User: The target is ferrous iron transport protein A from Pseudomonadota: MTSTRPSTTHRTTLADLPKGARATILGMPESASQMITQHMHRLAELGFLPGEVVRVVALGIPTGDPIAVRLGRATFALRRFEAALIEVEMPPRHGRTS
The starting design is a 92-residue minibinder: PSEEERRRVQRELEEAREELERRARRNPGFEEELSRRARRVIERLKRRVSEEELEELIVKVFSDRRLLRIMIQAFNIVEGNPERFKLADFPQ

Here is the predicted structure of the unmutated complex.
């Protein structure tokens, strides 16, 4: 049974979003790695914060790396591993109520 | 801009990438030349597609981090907006 039915949100990472997708940032995980924590602090400084809406605008060829995302009025080129640190929630598809 | 024009701009960016790669190999530390060439490429292409489309094509075509940074910087200089297009640049 899949969880892709309408009226439910989907949680994933920014790295797994297809081109054109919009999602709301949930946050980033805790990490014991100082290097990973430094990456996450940098992403937060750039504006990748809980509640912000991000849209995938381009994927690099052929690997899907880098990933271009729009956040506010700015476009950011991310490496796949950076995007994988950013947890997101996709809005429900076909959100009809009748 | 038409899908055909978008494809032509993409091909011109691919050609520019190849030229920049050749130059970077021959002169590894001479980034001013690469930056000047990148700016000329952006100037040539900026009115053939929208700003958003050019941002997307740059990311699509330039997967090498050094060249991507150079192209992003050139884009921002030519467009006059340093906050519009950013590389998430992290130490590796």
Where does it sit?

Reply: The structures and binding effects here are all computed, not measured. The binder's third and fourth helices cover the target's Ala58, Ile61, Pro66 and Ala68, near target Lys19, Arg70 and Arg79. A binder strand pairs with target Thr75 to Ala77, and the tail reaches target Arg42, Leu43 and Glu82.

User: What does K60Y/F90H do? Binder Lys60 rests on target Ile61, and binder Phe90 on target His39, Arg42, Leu43 and Glu82.

Reply: It scores level with the starting design, which remains the parent sequence. Tyr60 still meets target Ile61, while His90 finds no lasting partner. Phe90's packing may be dispensable, or a new salt bridge from binder Glu52 to target Arg70 may compensate.

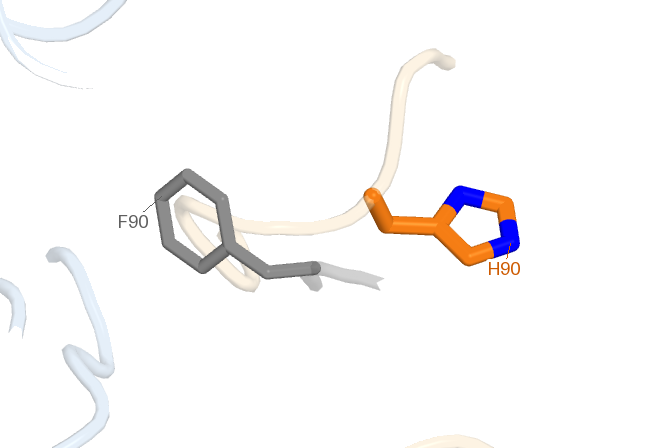
F90H, with the old binder overlaid on the new pose: old side chains are gray, new ones orange and target residues blue, though none is near enough to draw here. Dashes in these pictures mark polar contacts in a single prediction; the text goes by what most predictions agree on, which may be fewer bonds.

User: And K60I/F85Y? Binder Lys60 touches target Ile61, and binder Phe85 lies against target Thr75.

Reply: This variant scores far below the parent sequence. No reliable pose emerges, so contacts cannot explain the drop.

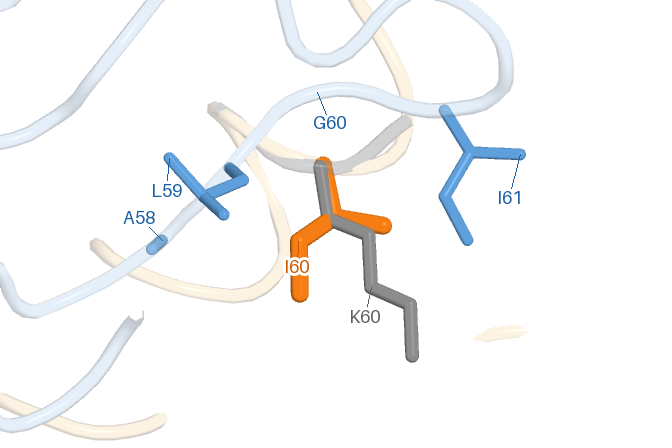
K60I overlaid on the parent pose, beside target Ala58 to Ile61.

User: What about R65L/D89S? Binder Arg65 lies against target Arg79, and binder Asp89 grazes target Arg42.

Reply: It scores far above the parent sequence and replaces it. Leu65 and Ser89 both pack against target Arg79, Ser89 hydrogen-bonds to target Glu82, and the binder's Glu52 bridges to target Arg70. Removing repulsion between the arginines and adding a hydrogen bond probably help, though their shares are unknown.

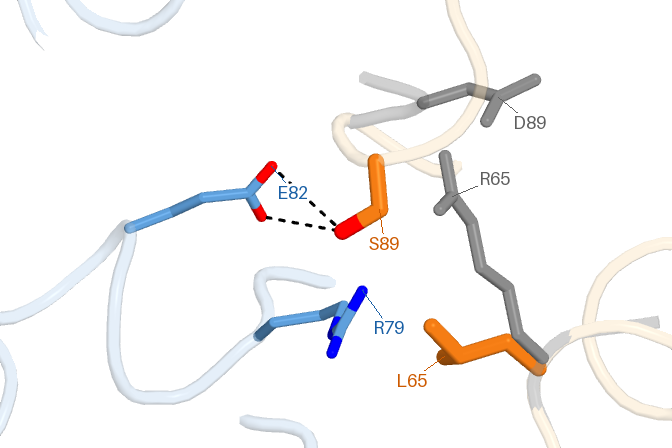
R65L and D89S with target Arg79 and Glu82.

User: How does K60M/F85V fare? Binder Lys60 has packing and a backbone hydrogen bond with target Ile61, and binder Phe85 meets target Thr75.

Reply: Far below the parent sequence, with no dependable pose. Changing Phe85 is a suspect, since position 60 accepted tyrosine, but neither mutation is isolated.

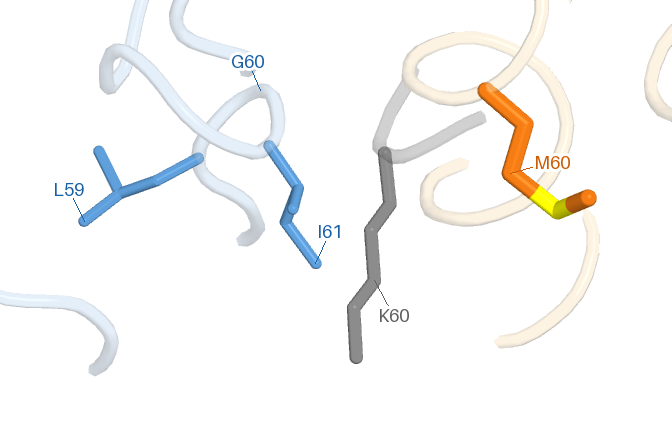
K60M near target Leu59, Gly60 and Ile61.

User: And L65M/F85I, where binder Leu65 touches target Arg79 and binder Phe85 target Thr75?

Reply: The pair scores far below the parent sequence. Both contacts survive and Met65 adds target Pro66, but the binder's Glu52 and Glu56 lose target Arg70 and Val57, respectively. The new shapes may shift how the third helix sits.

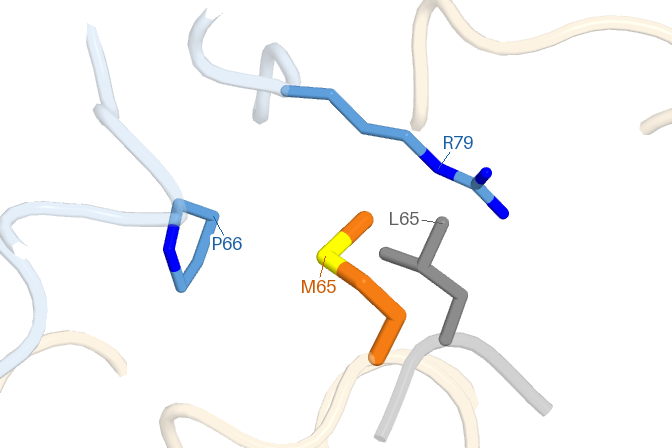
L65M with target Pro66 and Arg79.

User: What happens with F62E/I72K? Binder Phe62 only brushes target Pro66, and binder Ile72 target Ala77.

Reply: It scores far below the parent sequence and yields no trustworthy pose. These hydrophobic residues may support the binder's own fold, where charges would be costly.

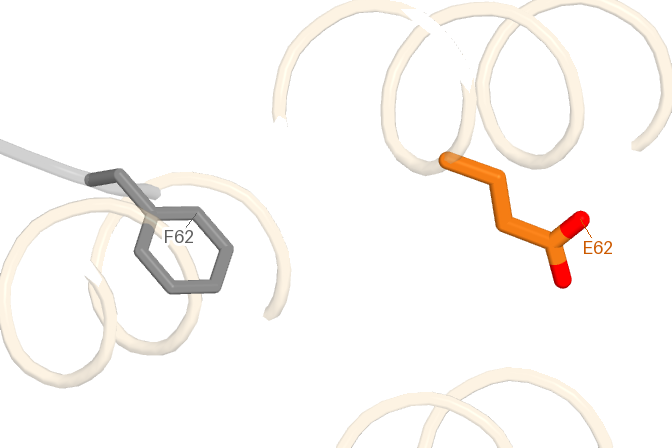
F62E overlaid on the parent pose, with no target residue near enough to draw.

User: Take E52Y/L68N. Binder Glu52 packs and forms a salt bridge with target Arg70, and binder Leu68 sits on target Pro66.

Reply: That scores below the parent sequence. Tyr52 keeps the packing without the charge, and Asn68 only skims target Pro66 and Ala77. Those losses likely outweigh a new hydrogen bond from binder Ser63 to the target's Ile61 backbone.

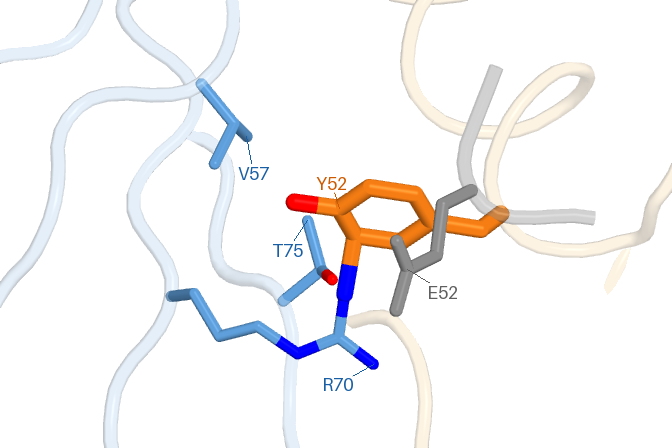
E52Y with target Val57, Arg70 and Thr75.

User: And E52G/A88M? Binder Glu52 pairs with target Arg70, while binder Ala88 touches target Leu78 and bonds backbone to backbone with target Ala77.

Reply: This one scores far below the parent sequence. Gly52 has no stable contact. Met88 keeps Ala88's contacts and adds target Leu43 and Leu46, yet binder Ser89 loses its hydrogen bond to target Glu82. The missing salt bridge, glycine's poor fit in helices or a displaced tail could each contribute.

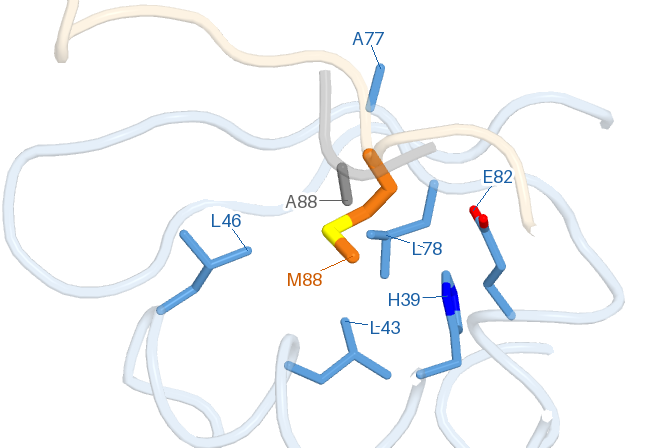
A88M among target His39, Leu43, Leu46, Ala77, Leu78 and Glu82.

User: What of K60E/E83G? Binder Lys60 contacts target Ile61, and binder Glu83 just reaches target Ala74.

Reply: The variant scores above the parent sequence and takes its place. Glu60 keeps the packing and backbone bond with target Ile61 and adds a salt bridge to target Lys19. Gly83 still only grazes target Ala74. Charge pairing is the likelier cause, though glycine could also relax the loop.

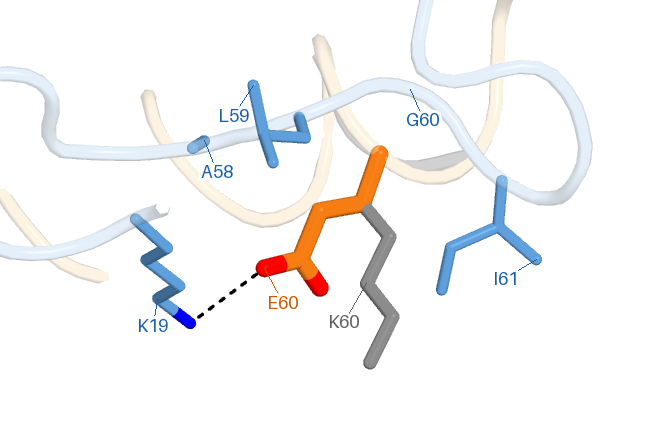
K60E with target Lys19 and Ala58 to Ile61.

User: How about L87E/F90L? Binder Leu87 lies on target Ala77 and hydrogen-bonds through its backbone to target Arg42, which binder Phe90 also touches.

Reply: It scores far below the parent sequence. Glu87 makes only glancing contact with either residue, although Leu90 meets target Gln38, His39 and Arg42, and binder Ser89 gains a hydrogen bond to target Arg79. Losing leucine's nonpolar packing may loosen the strand.

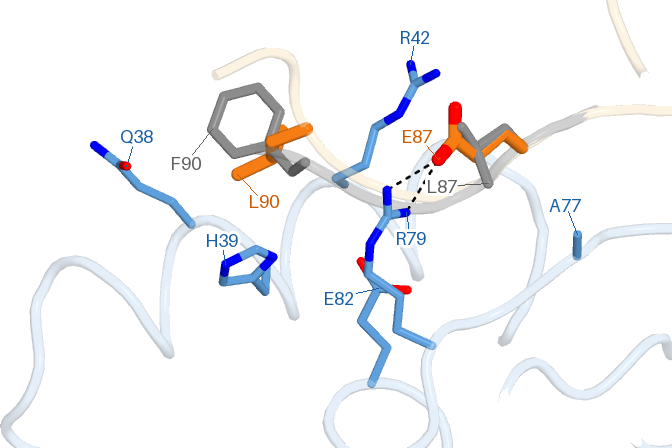
L87E and F90L near target Gln38, His39, Arg42, Ala77, Arg79 and Glu82.

User: And E52D/K86E? Binder Glu52 bridges to target Arg70. Binder Lys86 rests on target Phe76, with backbone bonds to target Thr75 and Ala77.

Reply: It scores about even with the parent sequence, which stays. Asp52 keeps the salt bridge without the packing, Glu86 retains Lys86's contacts, and binder Ala88 picks up target Phe76. Backbone pairing seems to matter more than charge at 86.

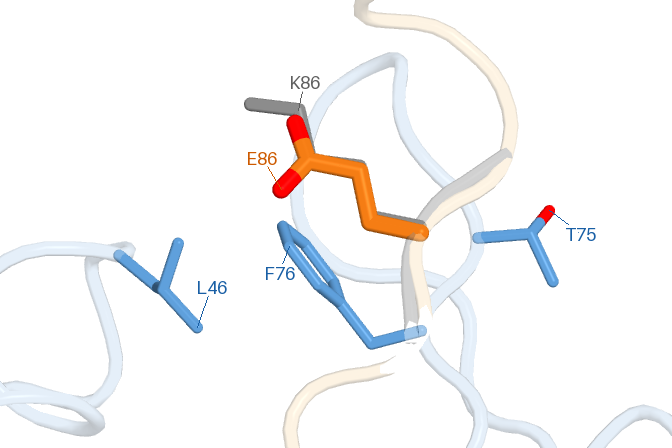
K86E beside target Leu46, Thr75 and Phe76.

User: What does F85H/F90H do, with binder Phe85 on target Thr75 and binder Phe90 on target Arg42?

Reply: It scores far below the parent sequence, without a credible pose. F90H was tolerated in an earlier background, so suspicion falls on the more polar ring at 85.

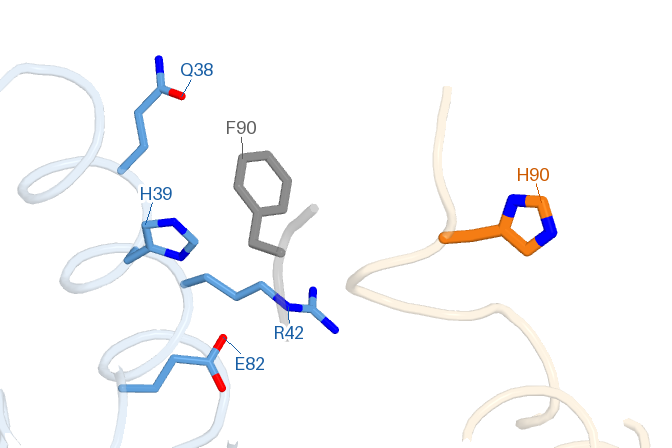
F90H overlaid on the parent pose, near target Gln38, His39, Arg42 and Glu82.

User: And L65T/I72L? Binder Leu65 meets target Arg79, and binder Ile72 hardly touches target Ala77.

Reply: These mutations score far below the parent sequence, and the pose is uncertain. Threonine is shorter and less suited to helices than leucine, but altered packing at 72 could also be responsible.

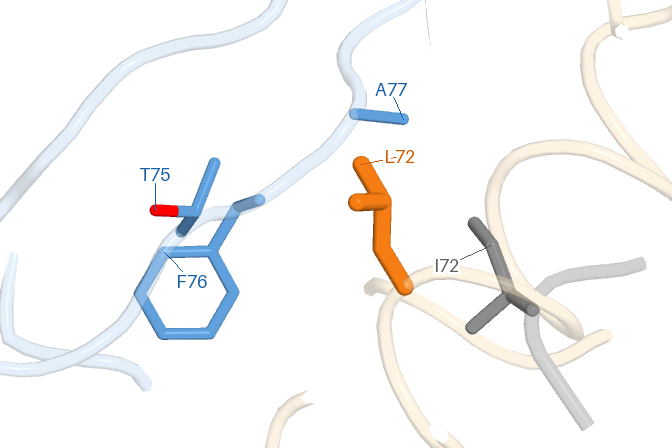
I72L near target Thr75, Phe76 and Ala77.

User: Consider A88Q/F90D. Binder Ala88 touches target Leu78 and makes backbone bonds to target Arg42 and Ala77. Binder Phe90 leans on target Arg42.

Reply: The result scores far below the parent sequence. Gln88 reaches target Leu43 and Leu46 but loses the Arg42 bond, and Asp90 has no persistent contact. A polar amide probably suits those leucines poorly, and aspartate may be repelled by target Glu82.

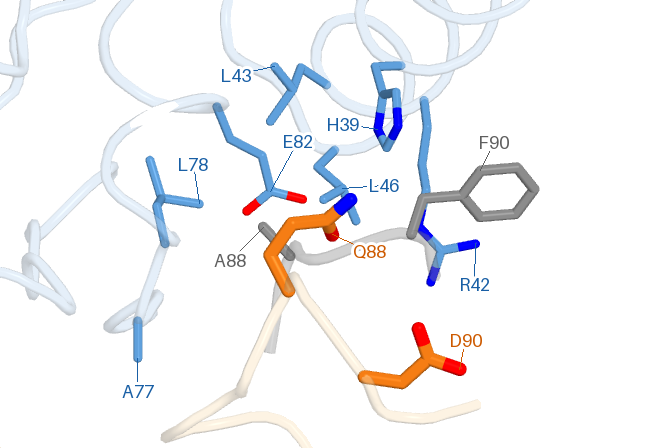
A88Q and F90D with target His39, Arg42, Leu43, Leu46, Ala77, Leu78 and Glu82.

User: What about F62L/S89F? Binder Phe62 grazes target Pro66, and binder Ser89 hydrogen-bonds to target Glu82 through both backbone and side chain.

Reply: It scores far below the parent sequence, with no convincing pose. Phenylalanine lacks serine's hydroxyl, and leucine may fill the binder's interior less well, but both explanations are inferences.

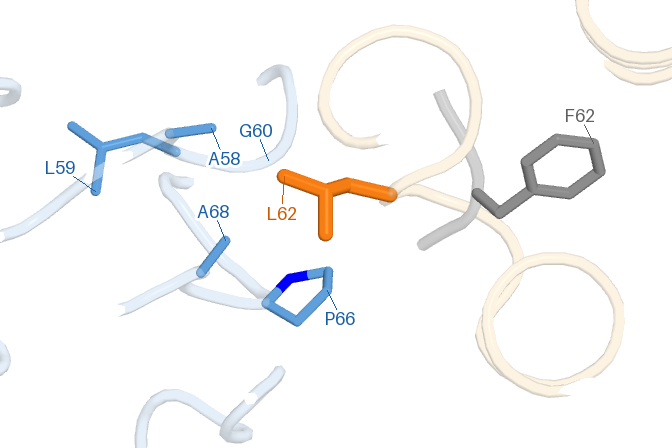
F62L overlaid on the parent pose, near target Ala58, Leu59, Gly60, Pro66 and Ala68.

User: And F85Y/K86L? Binder Phe85 and Lys86 lie along the target's Thr75 to Ala77.

Reply: This variant scores far below the parent sequence. The pose is too uncertain to read contacts from, though the drop matches every other variant that replaces Phe85.

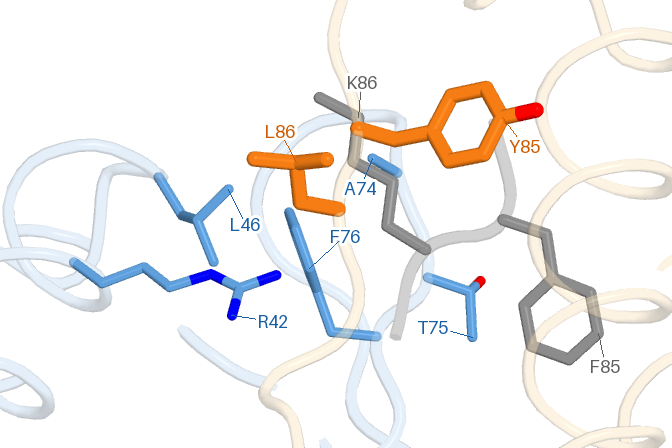
F85Y and K86L overlaid on the parent pose, near target Arg42, Leu46 and Ala74 to Phe76.

User: Which design comes out best overall?

Reply: The one carrying K60E/R65L/E83G/D89S, which scores far above the start and has a confidently predicted interface: PSEEERRRVQRELEEAREELERRARRNPGFEEELSRRARRVIERLKRRVSEEELEELIVEVFSDLRLLRIMIQAFNIVEGNPGRFKLASFPQ

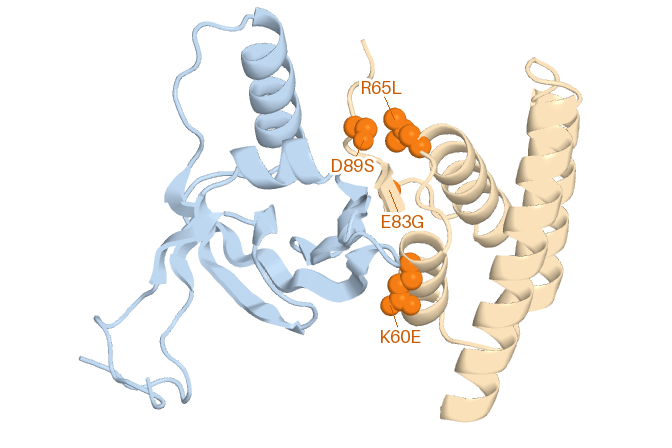
The final complex, with the target pale blue, the binder pale orange and the changed side chains as orange spheres.

User: So what does this target want from a binder?

Reply: The predictions favor answering its positive charges with acids: at binder positions 52 and 55 for target Arg70, and at 60 for target Lys19. Beside target Arg79, they prefer leucine to arginine at binder position 65. Binder Val59 and Leu68 supply nonpolar cover around target Pro66.

They also favor intact backbone pairing with target Thr75 and Ala77. On the binder, that goes with Phe85, Leu87, a small Ala88, and Ser89 to hydrogen-bond with target Glu82, while position 86 accepts either charge.

Replacing binder Phe85, enlarging Ala88, removing the acid at 52, or disturbing Phe62 and Ile72 all accompany poorer predicted binding. Because mutations come in pairs, these cautions are stronger for the combinations than for any single residue.